The target is a colicin immunity protein from Enterobacterales, possibly a single domain of it, and the binder is a nanobody. Residues are numbered sequentially along each chain, not by an antibody scheme.

Target sequence: MSIYLKDYIDSFIEKKITADEFADSYMSKWKCERDGNLLEKDEDHLSELLSSTFCLADMYNPDDDREEYELNEDQLRDGINKLVLDYLTKK

Starting nanobody: QVQLVESGGGLVRTGGSLRLSCAASGSSIRFVLSKWYRQAPGLQREWIATIMGYGIKFYASSVEGRFTGSRENEETVYLYLNNLEPEDTAVYYCEVMGHRDFEAYWGQGTQVTVSS

Here is the predicted structure of the unmutated complex.
């Protein structure tokens, strides 16, 4: 189903990829699955995890011009860790 | 057709509190994310809070510690405004992102006026 997105999130949580790499690649992969109508087939808990992760990645800005409503790496990582924890405890 | 409605604004004295709410009317919509903004006369609109599920919340430094957002359910968001000051006077707006369509929806705003 959307196993690639979940696996990619796990790689980021395990610190195997950087926040810059994750945010760009995750959003691109997410859009490909949306356009292929794959996201609509995920069960509710996984769908919530994947869509919420997109929102956090979309707010990520690694640069010095980051606005207050944007996230730095620590905030992005903390948010995604919490999403994953909540996903695992509801399964 | 989804429309957002903000409510809960009003006139309060310095140090007072209000609870703003934002809910969809018409069709049911599940929120993945909601944001609160405010705009005082003659100023640019200012982001003040982002509220997601699972207790994920972000606040502007100007309101952190005084304002608290919560997601009551997937269709309703609250913003609790505490220890209000005259500089908090503004129209407060809610923006939400739909879970399935990823479209942004805006409310029309609710006025908050804080008197000295």
């Amino acid at each position: 189903m959307s196993i690639y997105l979940k696996d990619y999130i796990d790689s980021f949580i395990e610190k195997k990829i950087t926040a810059d790499e994750f945010a760009d690649s995750y959003m691109s992969k997410w859009k490909c699955e949306r356009d292929g109508n794959l996201l609509e087939k995920d069960e509710d808990h996984l769908s919530e995890l994947l869509s919420s992760t997109f929102c956090l990645a979309d707010m990520y800005n690694p640069d010095d011009d980051r606005e207050e409503y944007e996230l730095n790496e620590d905030q992005l990582r903390d948010g995604i860790n919490k999403l994953v924890l909540d996903y695992l405890t509801k399964k | 057709q989804v429309q957002l409605v903000e409510s809960g604004g009003g006139l309060v004295r310095t140090g007072g509190s209000l609870r703003l709410s934002c809910a969809a009317s018409g069709s049911s919509i599940r929120f993945v994310l909601s944001k609160w903004y405010r705009q005082a006369p003659g100023l640019q609109r200012e982001w003040i809070a982002t509220i997601m599920g699972y207790g994920i919340k972000f606040y502007a430094s100007s309101v952190e510690g005084r304002f608290t957002g919560s997601r009551e359910n997937e269709e309703t968001v609250y913003l609790y405004l505490n220890n209000l000051e005259p500089e908090d006077t503004a129209v407060y707006y809610c923006e939400v992102m739909g879970h399935r369509d990823f479209e942004a929806y805006w409310g029309q705003g609710t006025q908050v006026t804080v008197s000295s």

The site on the target is mostly helical. It includes the acidic D44, E48 and D86, the serines S47, S51 and S52, and the largely nonpolar W30, F54, C55, L56, M59 and L83, with E68, Y69 and L71 in a loop.

All structures and outcomes here are predictions, with no measured affinities behind them. Each candidate is made from, and compared with, the baseline: the best design up to that point.

## Candidate 1

Problem: What does R30→Y, in the binder's CDR1, do to predicted binding?

Solution: Computed binding stays about level. The arginine forms a salt bridge with target E48, while the tyrosine lies against that glutamate and hydrogen-bonds to it. A neutral donor apparently serves about as well as a positive charge here. The baseline is unchanged.

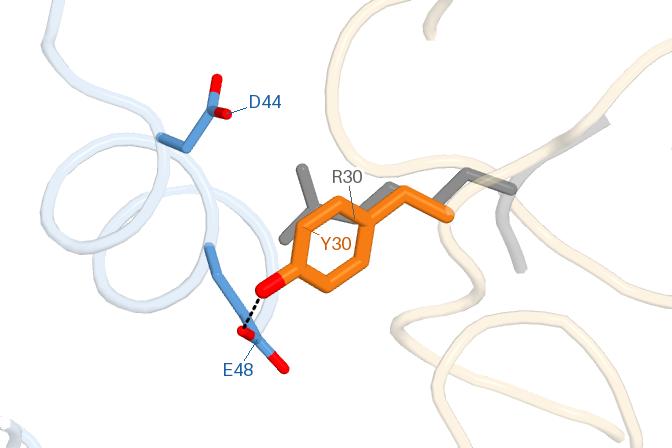
R30→Y beside target D44 and E48, with the old side chain in gray, the new one in orange and target residues in blue. Only one of the repeated predictions is pictured each time, with dashes for its possible hydrogen bonds; the description keeps to bonds found in a majority of the models.

## Candidate 2

Problem: How does Y59→W, in CDR2, affect the interface?

Solution: The predicted effect is neutral. Both rings only graze target E68, so the larger one probably has little to gain. Tyrosine stays.

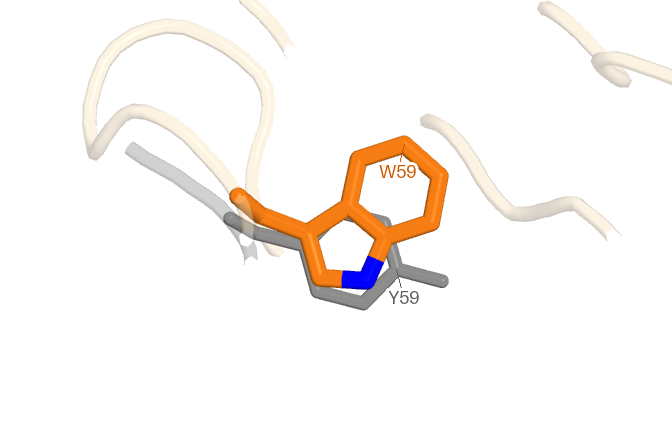
Y59→W, with no target residue near enough to be drawn.

## Candidate 3

Problem: What follows from M52→Y in CDR2?

Solution: The modelled interface deteriorates. Methionine rests against target S52 and L56; tyrosine keeps L56 but trades S52 for C55. Nearby, binder Y54 loses touch with target E48, L83 and D86. A rigid ring may fit less well than a flexible chain and displace its neighbour, so methionine is retained.

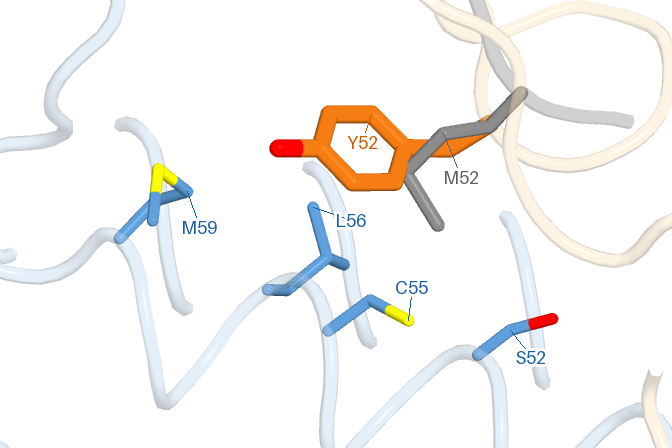
M52→Y among target S52, C55, L56 and M59.

## Candidate 4

Problem: How does Y54→A, in CDR2, compare with the baseline?

Solution: It comes out ahead in the prediction. Tyrosine spans target E48, L83, D86 and K90. Alanine gives up E48 and K90, keeps L83 and D86, and adds K82. A methyl group plausibly lets the loop settle more comfortably against this helix. Y54→A enters the baseline.

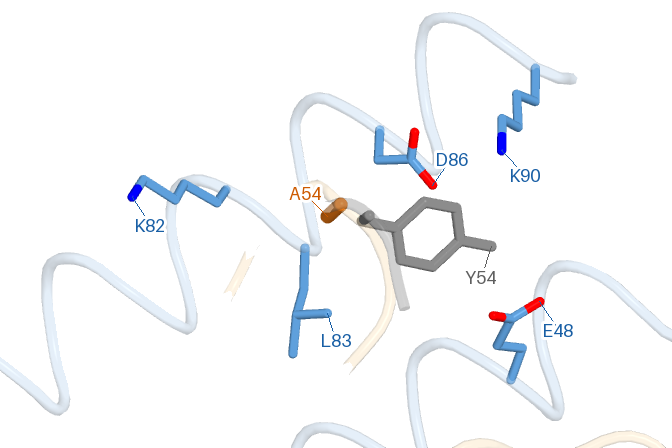
Y54→A with target E48, K82, L83, D86 and K90.

## Candidate 5

Problem: What is the joint effect of R30→N/T50→V/I56→L/F102→Y, spread over all three CDRs?

Solution: Computed binding goes down. Binder N30 lacks the salt bridges that arginine makes to target D44 and E48 in this baseline, and V50 only brushes target M59. L56 keeps the isoleucine's partners. Binder position 102 shifts from target W30 and R34 to F54, gaining a hydrogen bond to D58. No single change can be blamed, and none is kept.

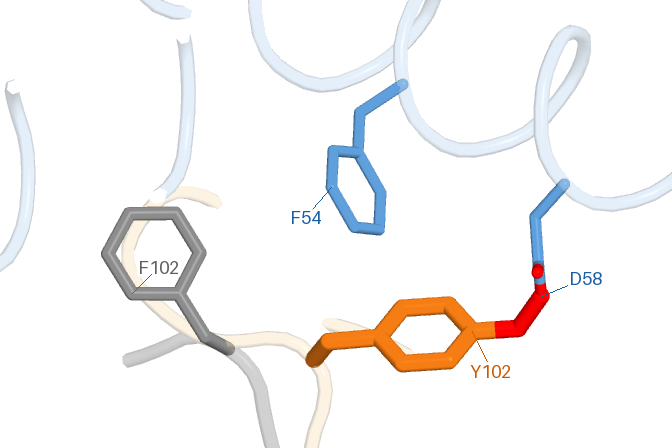
F102→Y near target F54 and D58, with the old binder laid onto the new pose.

## Candidate 6

Problem: How does T50→I/A54→K/I56→L in CDR2 fare when combined with R100→S in CDR3?

Solution: This candidate is far inferior by the score. Binder K54 leaves the target patch of K82, L83 and D86. S100 loses the arginine's salt bridge to target D44 and its hydrogen bonds to the backbone of E40 and D42. Binder I50 merely skims target M59 and Y69, while the leucine keeps the old contacts and adds target L56. The losses at 54 and 100 are plausible causes, but neither is isolated. The baseline stands.

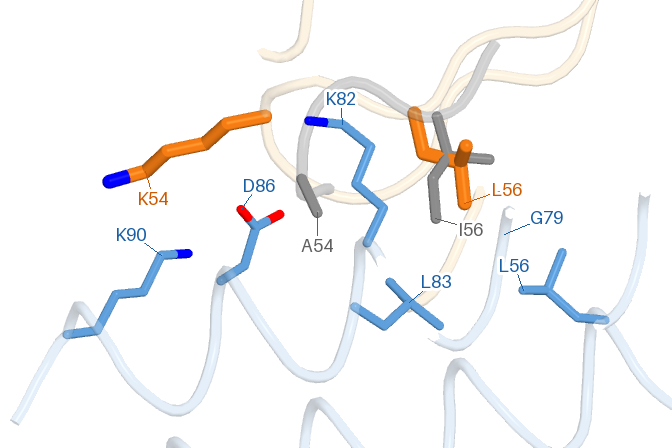
I56→L and A54→K with target L56, G79, K82, L83, D86 and K90.

## Candidate 7

Problem: What happens with I56→Y alone, in CDR2?

Solution: The predicted effect is strongly negative. Isoleucine lies against target G79, K82 and L83, whereas tyrosine loses L83. Binder A54 also parts from target K82, and binder T50 from target M59. The shallow surface around the glycine seems to suit a compact aliphatic group better than a long ring. Isoleucine stays.

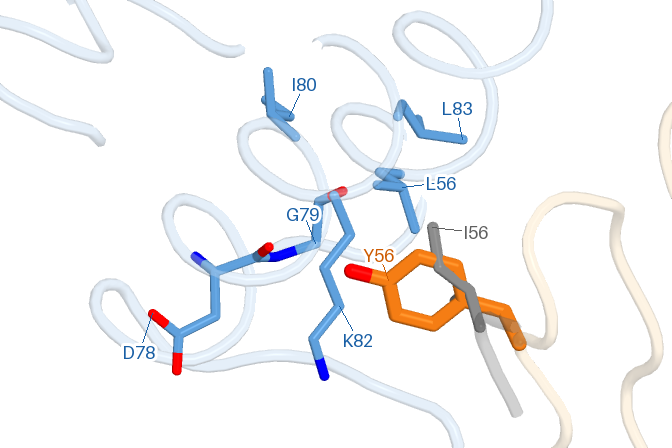
I56→Y beside target L56, D78, G79, I80, K82 and L83.

## Candidate 8

Problem: Where does V32→T/A54→I/F58→V/F102→K, touching every CDR, leave the design?

Solution: It finishes roughly even in the prediction. Binder T32 and K102 each gain hydrogen bonding to target S51, and the lysine also lies along target W30 and F54. Binder I54 holds target L83 and D86 but exchanges K82 for E48, while V58 loses the phenylalanine's contact with target L71. Gains and losses may cancel, and the set is not adopted.

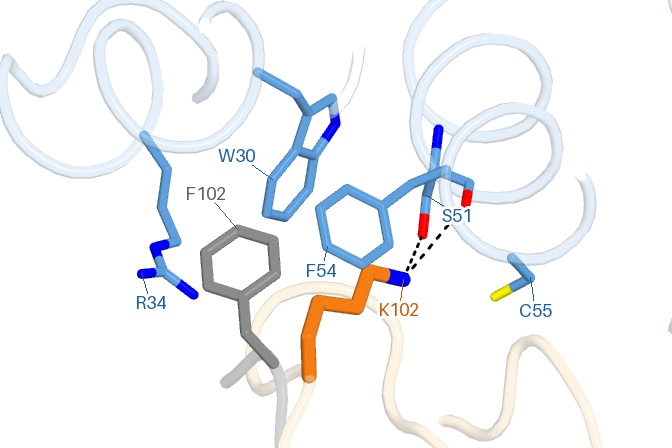
F102→K with target W30, R34, S51, F54 and C55, the old binder laid onto the new pose.

## Candidate 9

Problem: What does R100→N do in CDR3?

Solution: Computed binding hardly moves. Asparagine makes no lasting contact, giving up the salt bridge to target D44 and the hydrogen bonds to the backbone of E40 and D42. Those polar links may be worth little net of their competition with water, or new contacts from binder V32 and L33 may compensate. Arginine remains.

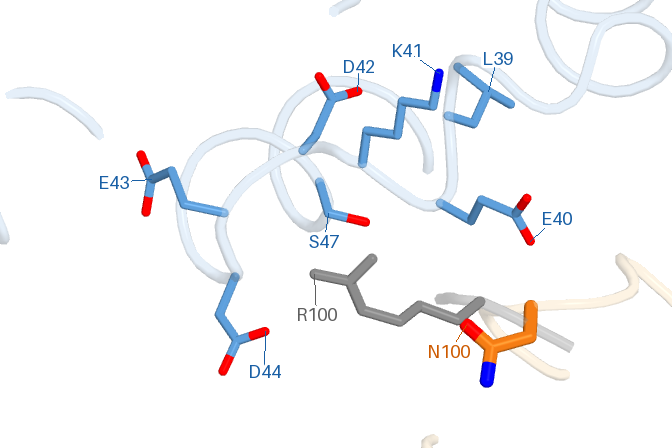
R100→N near the target stretch from L39 to D44, and S47.

## Candidate 10

Problem: What is the result of L33→E in CDR1?

Solution: The modelled interface is about as good as before. Glutamate touches target C55 just as leucine does, presumably through its carbon stem, so this contact does not seem to need a fully nonpolar residue. The change is not carried forward.

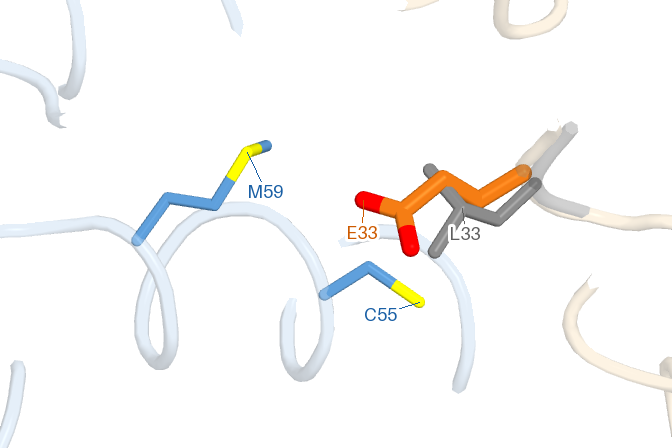
L33→E next to target C55 and M59.

## Candidate 11

Problem: How does the design respond to H99→L in CDR3?

Solution: Computed binding goes up. Histidine hydrogen-bonds to target S47 and has a backbone hydrogen bond with S51; leucine loses both and leans on target E48. Meanwhile binder V32 gains target S52 and C55, and binder F102 gains S51. Closer seating of these neighbours may outweigh the lost hydrogen bonds, though similar contacts also appear in candidates that bring no gain. H99→L joins Y54→A in the baseline.

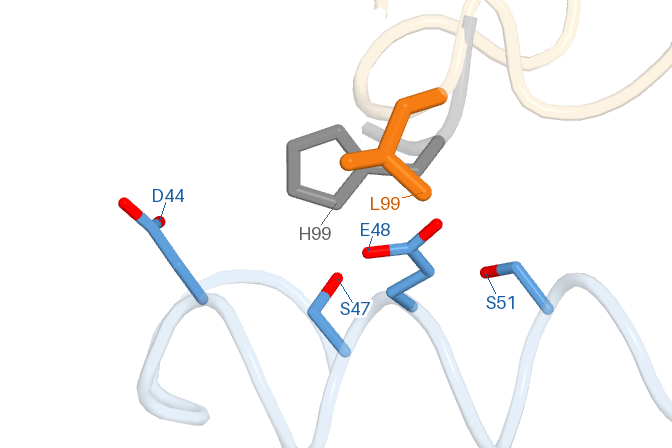
H99→L with target D44, S47, E48 and S51.

## Candidate 12

Problem: What difference does R30→H make in CDR1?

Solution: By the score, next to none. Arginine's salt bridge, here to target D44, gives way to a histidine hydrogen bond with target E48. As with tyrosine, a donor facing this acidic patch appears sufficient. The baseline keeps arginine.

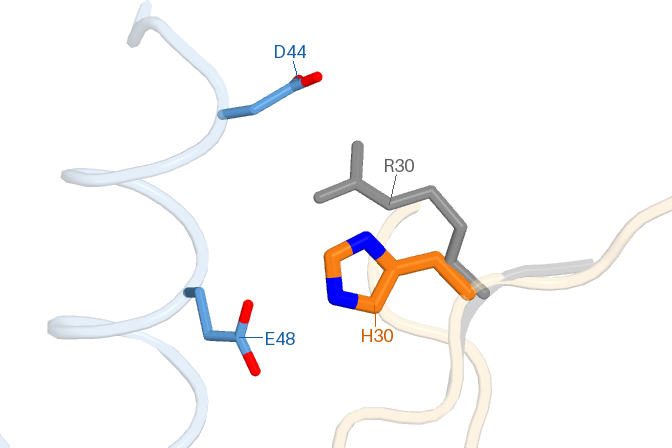
R30→H facing target D44 and E48.

## Candidate 13

Problem: What does A54→Y, which restores the original CDR2 residue, do in the current baseline?

Solution: The modelled interface deteriorates sharply. Tyrosine hydrogen-bonds to target E48 and D86 and still touches L83, but loses K82, and binder T50 comes away from target M59. The added bonds apparently fail to pay for accommodating the ring, in line with candidate 4. Alanine stays.

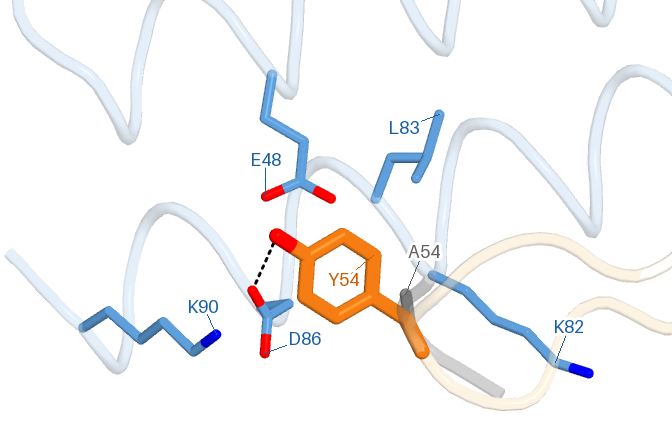
A54→Y among target E48, K82, L83, D86 and K90.

## Candidate 14

Problem: How does T50→S, in CDR2, turn out?

Solution: The predicted effect is negligible. Serine lacks threonine's methyl group and no longer reaches target M59. That contact therefore looks dispensable, and its loss alone is unlikely to explain candidates 7 and 13. Threonine is retained.

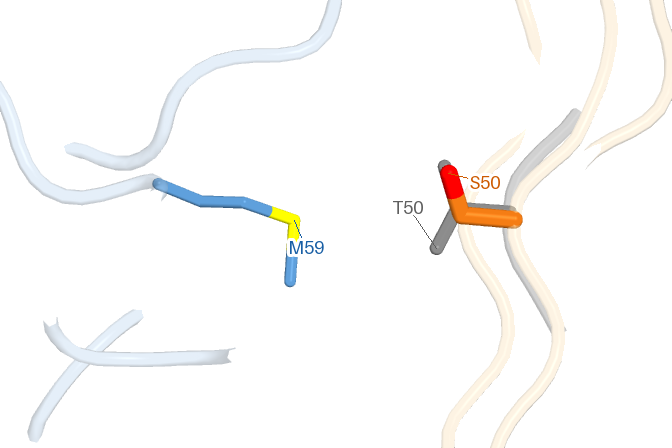
T50→S beside target M59.

## Candidate 15

Problem: What comes of A54→S in CDR2?

Solution: It falls far behind in the prediction. Alanine sits firmly against target K82, L83 and D86, while serine makes only glancing contact with these and E48. Binder T50 again loses target M59. Small size is evidently not enough: a hydroxyl may be costly to bury beside L83. The baseline keeps alanine.

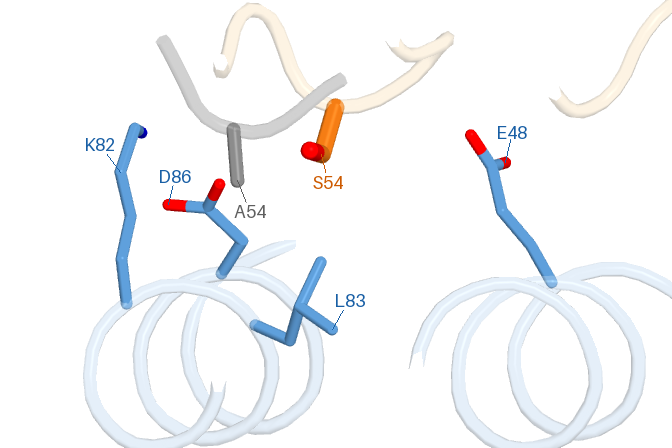
A54→S with target E48, K82, L83 and D86.

## Candidate 16

Problem: What is the combined effect of L33→T in CDR1, G53→T in CDR2 and D101→N/F102→L in CDR3?

Solution: The modelled interface improves. Binder G53 only grazes target L83, whereas T53 lies against target E48 and hydrogen-bonds to it, although binder R71 loses its salt bridge to that glutamate. T33 keeps target C55, and L102 keeps target W30, S51, F54 and C55. N101 lightly touches target W30 and R34, where aspartate had no stable contact. The new hydrogen bond and the removal of a negative charge near an acidic target could both help, but the credit cannot be divided. All four changes are kept.

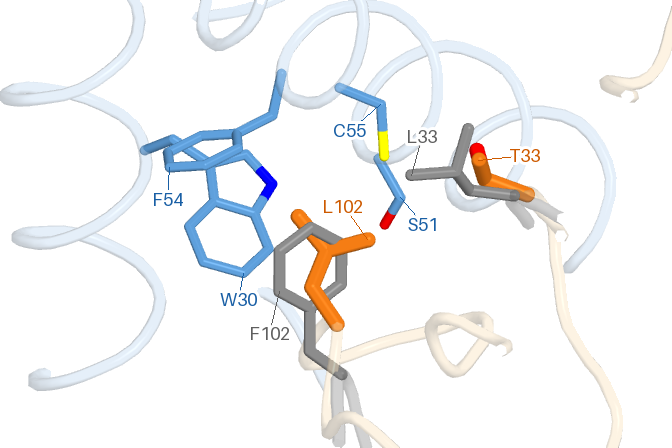
F102→L and L33→T with target W30, S51, F54 and C55.

## The resulting design

The best design overall is candidate 16, which carries L33→T/G53→T/Y54→A/H99→L/D101→N/F102→L relative to the start. It is far superior to the starting nanobody by the score, and its interface is predicted with confidence.

Final nanobody: QVQLVESGGGLVRTGGSLRLSCAASGSSIRFVTSKWYRQAPGLQREWIATIMTAGIKFYASSVEGRFTGSRENEETVYLYLNNLEPEDTAVYYCEVMGLRNLEAYWGQGTQVTVSS

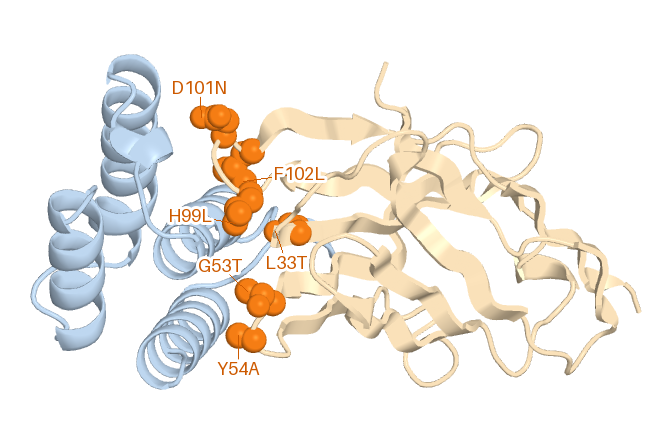
The whole final complex, with the target in pale blue, the binder in pale orange and side chains that differ from the start as orange spheres.

## What this target wants

The predictions favor compact or flexible nonpolar side chains in CDR2: alanine at 54 against target K82, L83 and D86, isoleucine at 56 over target G79, K82 and L83, and methionine at 52 against target S52 and L56. Tyrosine at any of these positions is best avoided, as is serine at 54. Isoleucine at 54 appears tolerable, but only a combined candidate supports this.

In CDR3, the predictions prefer leucine to histidine at 99, beside target S47 and E48. Leucine at 102 covers target W30, F54 and C55, and threonine at 53 hydrogen-bonds to target E48, though both are supported only as part of a set. Binder W47 and S61 hold the target's E68 region throughout the comparison of start and finish, but are never varied.

Binder positions 30, 33, 50, 59 and 100 each accept the single changes tried with little predicted effect. Arginines at 30 and 100 complement target D44, yet neither is individually essential. Overall, the predictions reward a close fit against the target's helices more consistently than additional polar bonds.